Designing a minibinder against the nitrite reductase subunit NirD

The binder covers a patch of strands and neighbouring loops on NirD, the small subunit of nitrite reductase from Pseudomonadota. This surface mixes nonpolar side chains with polar and charged ones, and it leaves some backbone open to hydrogen bonding.

The target sequence, which may be one domain of the protein: MDKMTNWTDICDVNDILPNSGRAALYGGEQVAIFRITRNGKDAYFAVGNYDPCSGANVMSRGIVGNIGDKTVVASPVYKQHFCLDTGECLEEGQNLKTWPVRVEGDRVLLTS

The starting minibinder, 76 residues long: MKYITIFYDDGKFAVQYPKKNLIPEEEVTEEKALEYFRLAKEKGYPAELVINGGELIIKDLSEEEFIKEIEAAKNR

Co-folded model of the target and the binder:
């Protein structure tokens, strides 16, 4: 299992501000990696940086928040909300692609 | 394919330009933003201009169009 999975070192955990996103390149695609900080603990999520609502690579600038029990990012252009863990658009529209994220020490890693 | 995104918000510029595995965002002067745009065209990267939080998004700009759109945005 782990031998078949290739994790790519992307950045330091502190390259991403708490409750913010940062764009990265992975596999020829732009990926927006979000760091969600709650009670001194971080969770990381990776969604496509391409915002299907606007047609531009802007999701890393999205506003993070909660709707009910879902952690979401709002499109910076159209304010549509996407679940960070699934990529699901809560309004009408296309979903975002997601990538597995792992943190090892101080490094943020992505795989496909 | 790598992209460059140039942001103009109320007189201020920022650029997202791909480096290695990260695409940092840098606050820049107007002059520097134009330099990044020219570099992207030289390298064959698609360029996007995002004005005022996305009220206007223009893709596939020539340099002439980039300059024109910035000047138009300044006069709003």

All structures and outcomes here are computed by a model, not measured, and real binding may differ. Each variant is made from the best design so far, called the reference, and compared with it. Swaps always refer to the binder, and the starting design is the first reference.

What happens with T5Q in the first strand and P18W in a loop?

Prediction: The variant ranks far worse, and the model cannot place it reliably. Binder T5 only grazes target N57, while binder P18 rests against target L25. Bulky tryptophan may not fit where proline shapes the loop, but either swap could be responsible.

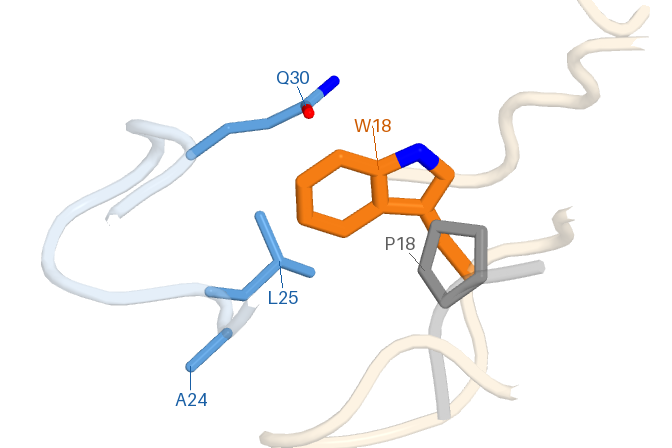
P18W, with the old side chain in gray, the new one in orange and target A24, L25 and Q30 in blue. In every panel, a dashed line is a polar contact in that particular model; a bond that most other predictions lack is treated as absent in the text.

How does the binder fare with D9I in a loop and V50L in the third strand?

Prediction: It is far less likely to bind, by the model, and no dependable complex emerges. Isoleucine cannot keep the salt bridge from binder D9 to target R61. Leucine also adds bulk where binder V50 brushes target V58, so the cause stays open.

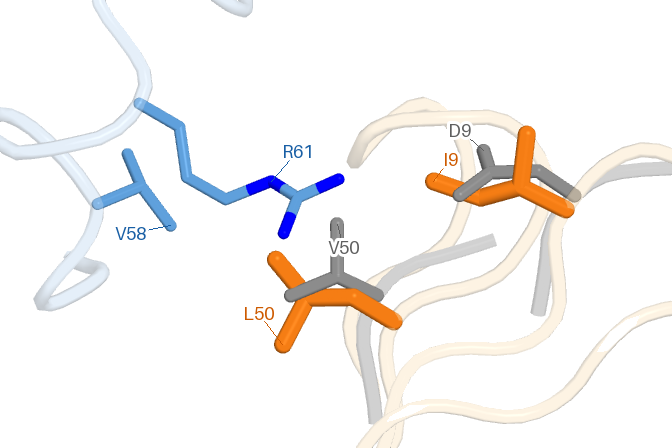
D9I and V50L beside target V58 and R61.

What follows from Y3S in a loop and E48N in the third strand?

Prediction: The pair is computed to be strongly unfavorable, leaving the binder's position uncertain. Binder Y3 lies against target Q30, and binder E48 touches target A56 and hydrogen bonds to the backbone and side chain of target N57. The shorter replacements may not reach these partners.

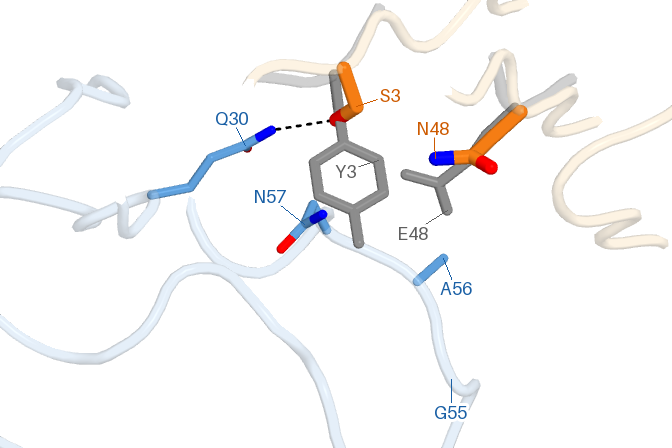
Y3S and E48N with target Q30, G55, A56 and N57.

What about I23A in a loop and I57V in the fourth strand?

Prediction: The variant ranks better and becomes the reference. Binder residue 23 keeps its backbone hydrogen bond and packing with target A23 but gives up target A24, L25 and Q30. Binder residue 57 leaves target S54 and stays on A56. Elsewhere, binder P24 and E25 gain packing on target R22 and R61 respectively, and binder Q16 loses its hydrogen bond to target S60. Smaller side chains may let the binder settle more comfortably, though neither swap is tested alone.

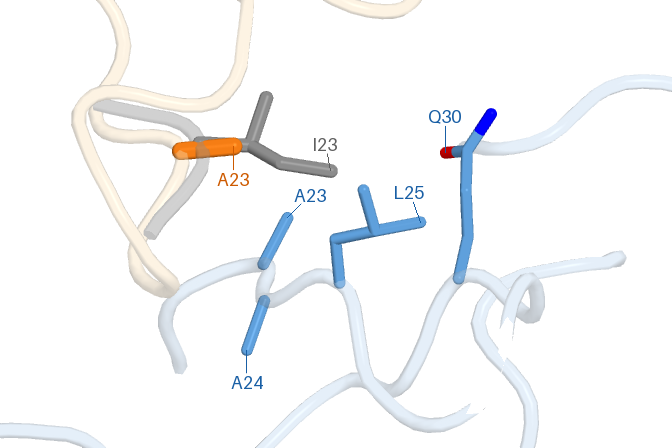
I23A near target A23, A24, L25 and Q30.

What does Q16L, in the second strand, do by itself?

Prediction: Modelled binding is far weaker, with no trustworthy placement. Binder Q16 sits against target A23, near polar target residues such as N49 and S60. Leucine cannot hydrogen bond through its side chain, which probably suits these surroundings poorly.

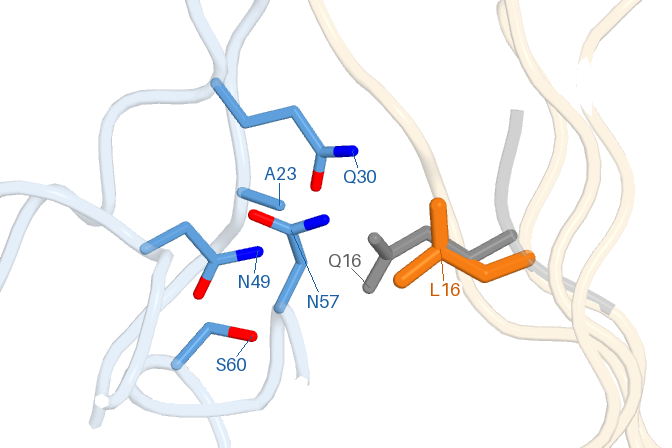
Q16L among target A23, Q30, N49, N57 and S60.

And if Q16L comes with F7Y in the first strand?

Prediction: The variant ranks far worse and again lacks a reliable complex. Binder F7 lies against target R61 in the reference. Since Q16L alone produces such a loss, little can be learned about the tyrosine.

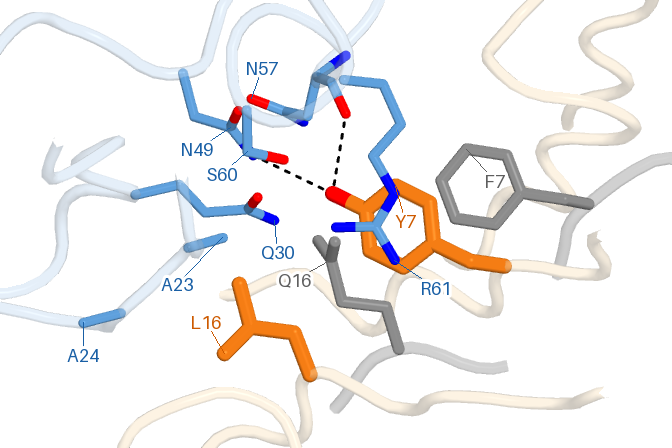
Q16L and F7Y with target A23, N49, S60 and R61.

How does the loop swap N21V turn out?

Prediction: It is computed to be unfavorable. Valine keeps the packing on target I10 and the backbone hydrogen bond with target L25, but loses asparagine's hydrogen bond to the backbone of target D9. That is the likely cost, even though binder Q16 gains hydrogen bonds to target N49 and S60.

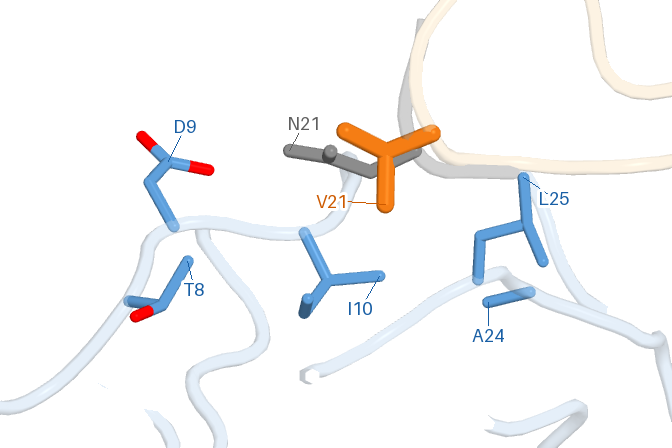
N21V beside target D9, I10 and L25.

What if F7Y accompanies N21V?

Prediction: The ranking is about unchanged, and the reference stays. Valine again misses the backbone of target D9, while tyrosine rests on target R61 as phenylalanine does. Comparison with N21V alone suggests that tyrosine offsets the loss, but the contacts do not show how.

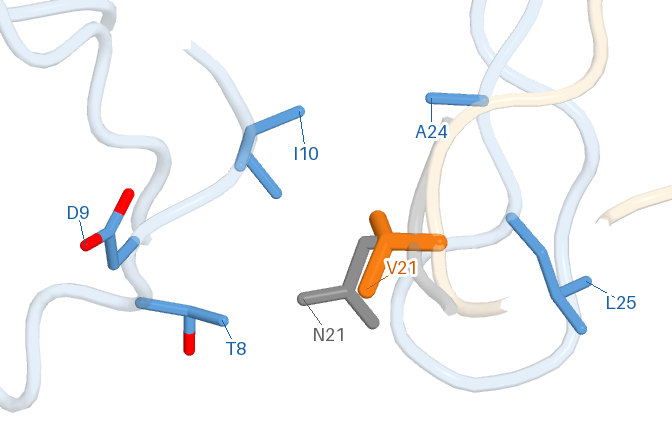
N21V with target T8, D9, I10, A24 and L25.

How does an aromatic ring in the second strand, Q16F, compare?

Prediction: The binder is far less likely to bind, by the model, which finds no convincing arrangement. Like leucine, phenylalanine removes the amide beside target A23, and it adds bulk too. The site appears to prefer glutamine's polarity or shape.

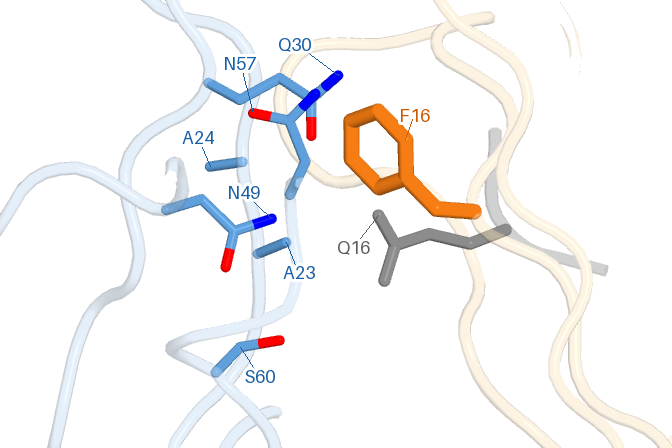
Q16F among target A23, Q30, N49, N57 and S60.

What comes of A14I, also in the second strand?

Prediction: Computed binding is stronger, and I14 joins the reference. Both alanine and isoleucine only skim target R61, and binder P24 loses its contact with target R22, so the contacts do not explain the gain. Isoleucine's preference for strands may help steady the binder.

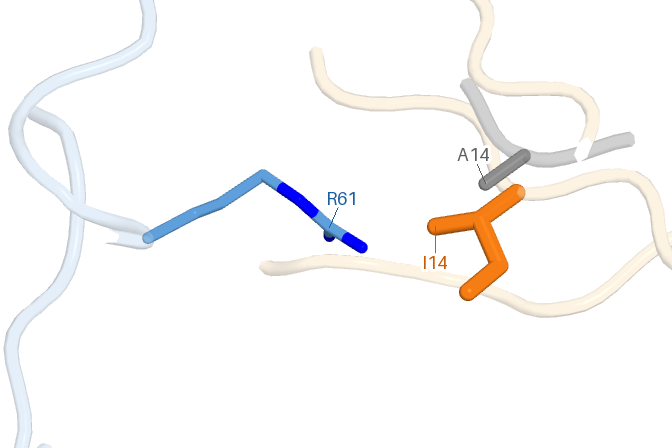
A14I next to target R61.

How do Q16L and N21V behave together on this reference?

Prediction: They rank far worse, and the binder has no well-defined position. The swaps remove the glutamine against target A23 and the asparagine that bonds to the backbone of target D9. Each is also unfavorable alone on the previous reference.

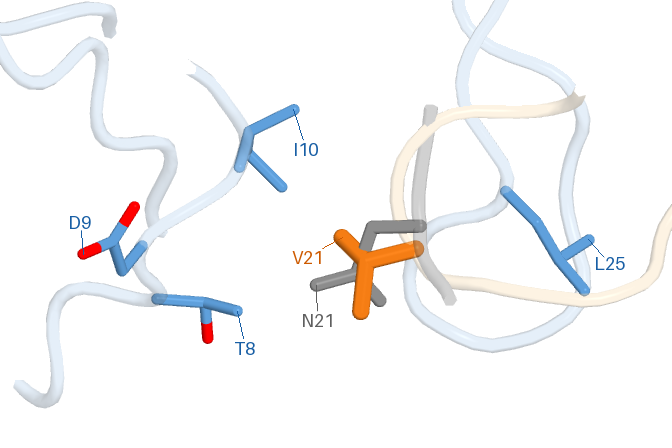
N21V near target T8, D9, I10 and L25.

What results from E25L in a loop and E48K in the third strand?

Prediction: The combination is computed to be highly unfavorable, with no credible complex. Binder E25 forms a salt bridge with target R61, which leucine cannot do. Binder E48 hydrogen bonds to target N57, and lysine reverses its charge. Either change could account for the result.

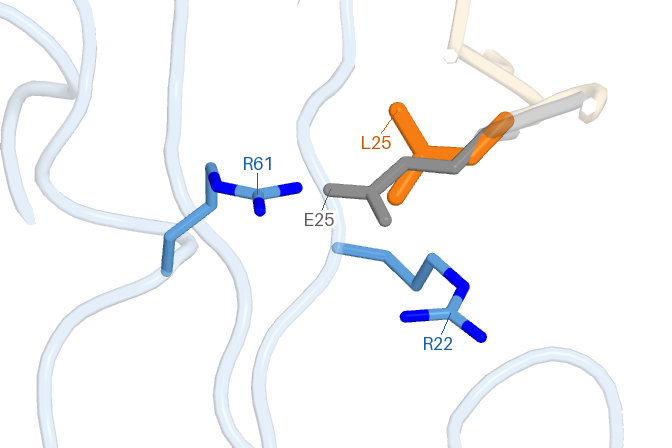
E25L, with the variant laid onto the earlier design's pose, beside target R22 and R61.

What about the loop swaps L22I and E25Q?

Prediction: The variant ranks far worse. Binder residue 22 keeps target C11 and D15 and adds R22 and A24. Binder Q25 touches target R22 and R61, but a hydrogen bond to R61 replaces the salt bridge. The lost charge may outweigh the wider packing, although isoleucine could also be at fault.

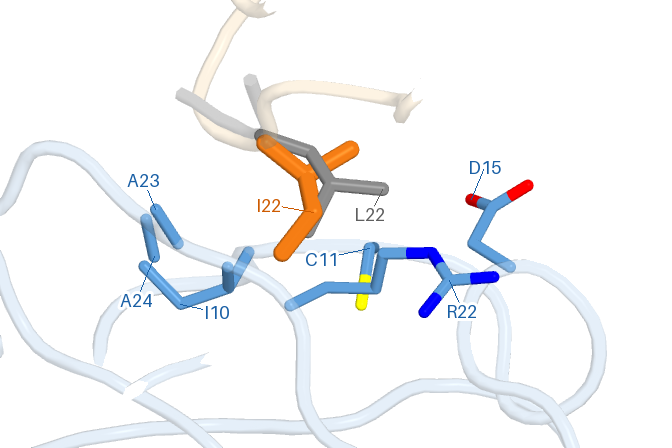
L22I with target C11, D15, R22 and A24.

Where do F7Y and the loop swap K59L lead?

Prediction: Expected binding is far weaker, and the model cannot settle on a placement. Binder K59 hydrogen bonds to the backbone of target G55, which a leucine side chain cannot do. Tyrosine seems tolerated against target R61 when paired with N21V, so K59L is the likelier cause, though it is not isolated.

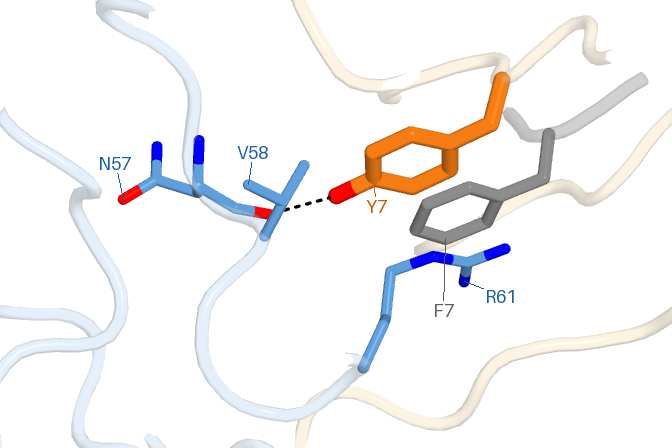
F7Y near target N57, V58 and R61.

What does Q16L alone do now that I14 is present?

Prediction: It ranks far worse, once more without a dependable complex. Isoleucine in the same strand evidently does not make up for losing the glutamine beside target A23.

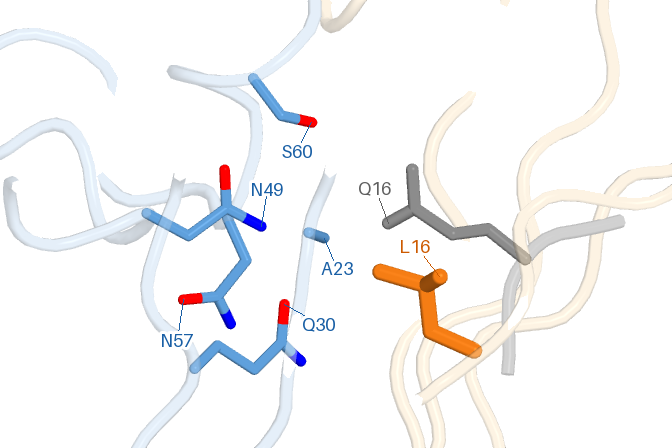
Q16L with target A23, Q30, N49, N57 and S60.

How do E25R in a loop and V57Y in the fourth strand fare?

Prediction: By the model, this variant is far less likely to bind, and its position is unresolved. Arginine puts a positive charge where binder E25 pairs with the positive target R61. Tyrosine is much larger than the valine on target A56. Repulsion, crowding or both are plausible.

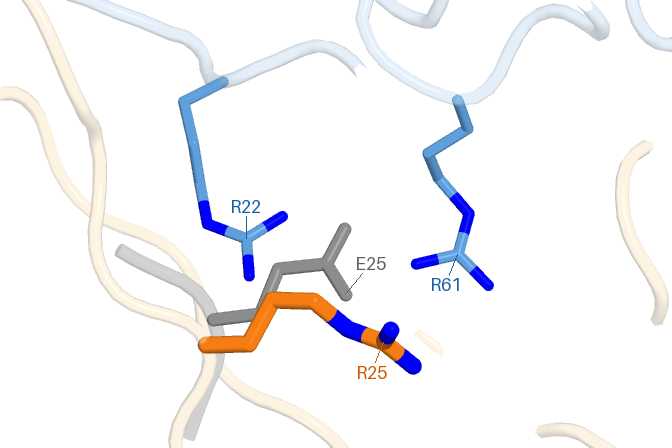
E25R, with the variant superposed on the earlier design's pose, near target R22 and R61.

What is the effect of the loop swaps D9P and E25D?

Prediction: They are computed to be favorable, and both enter the reference. Binder P9 gives up the salt bridge to target R61 and hardly meets it, while binder D25 keeps its own bridge with a shorter side chain. Binder Q16 regains its hydrogen bond to target S60. An acid at binder position 9 thus seems dispensable here.

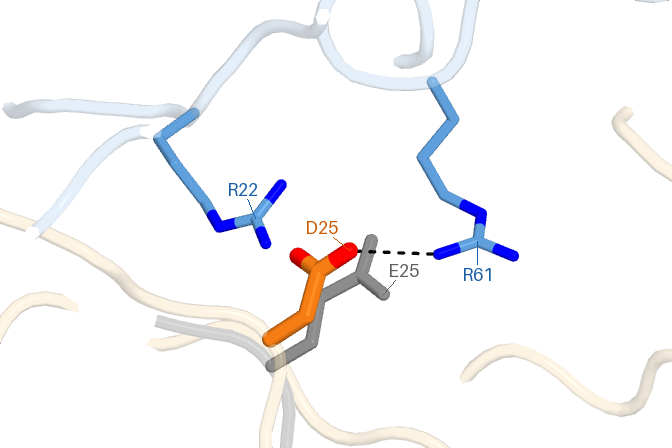
E25D beside target R22 and R61.

What happens when D25E restores the glutamate?

Prediction: The variant ranks worse, so D25 stays. The salt bridge to target R61 persists, but binder Q16 loses its bond to target S60. This isolates a benefit of aspartate, whose shorter reach may seat the binder better.

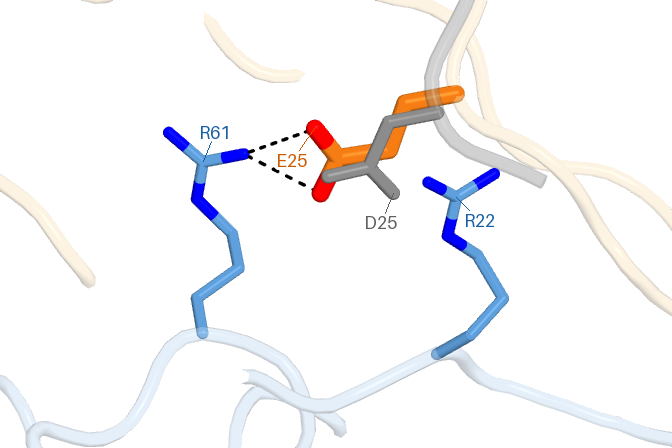
D25E beside target R22 and R61.

And when P9E puts an acid back in its loop?

Prediction: Modelled binding is about the same, and the reference keeps P9. Glutamate forms a salt bridge with target R61, while binder K2 and Q16 lose their packing on target L25 and A23 respectively. These changes may cancel.

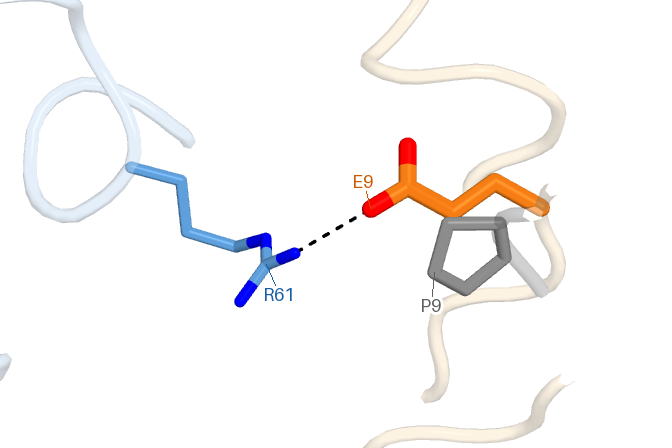
P9E next to target R61.

The best design overall carries D9P, A14I, I23A, E25D and I57V. It ranks far better than the start, and its interface is predicted with confidence.

Its sequence: MKYITIFYPDGKFIVQYPKKNLAPDEEVTEEKALEYFRLAKEKGYPAELVINGGELVIKDLSEEEFIKEIEAAKNR

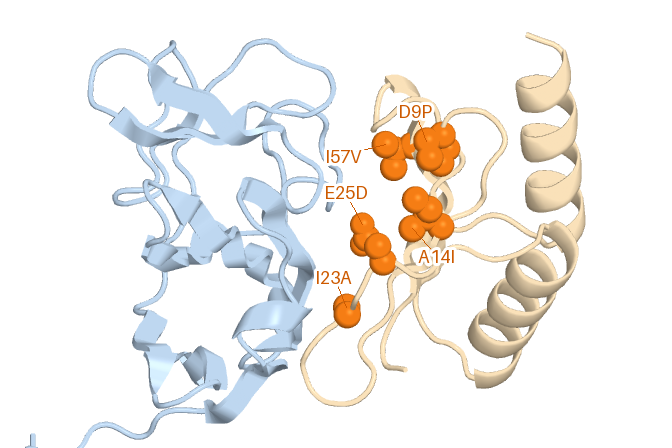
The final complex, with the target in pale blue, the binder in pale orange and the side chains that differ from the start as orange spheres.

Against NirD, the predictions favor a binder loop that pairs with the target's backbone, with binder residues 21 and 23 bonding to target L25 and A23. Asparagine at binder position 21 adds a bond to the backbone of target D9, and binder L22 covers target C11 and D15. The clearest side-chain preferences are glutamine at binder position 16, between target A23 and S60, and an acid at position 25 facing target R61, with aspartate ahead of glutamate.

Around these, the predictions favor isoleucine over alanine at binder position 14 and, as a pair, alanine at 23 and valine at 57. The best design also keeps an aromatic ring at position 7 on target R61, binder Y3 and P18 on target L25, and binder K59 at the backbone of target G55, although the evidence for these comes only from combined swaps. Binder position 9 accepts proline or glutamate.

The model argues most directly against leucine or phenylalanine at binder position 16. Every variant that removes the negative charge at 25 or replaces binder E48 also ranks far worse, though always alongside another swap. Extra contact alone is a poor guide, since on this surface the predictions appear to reward matching charge, polarity and size.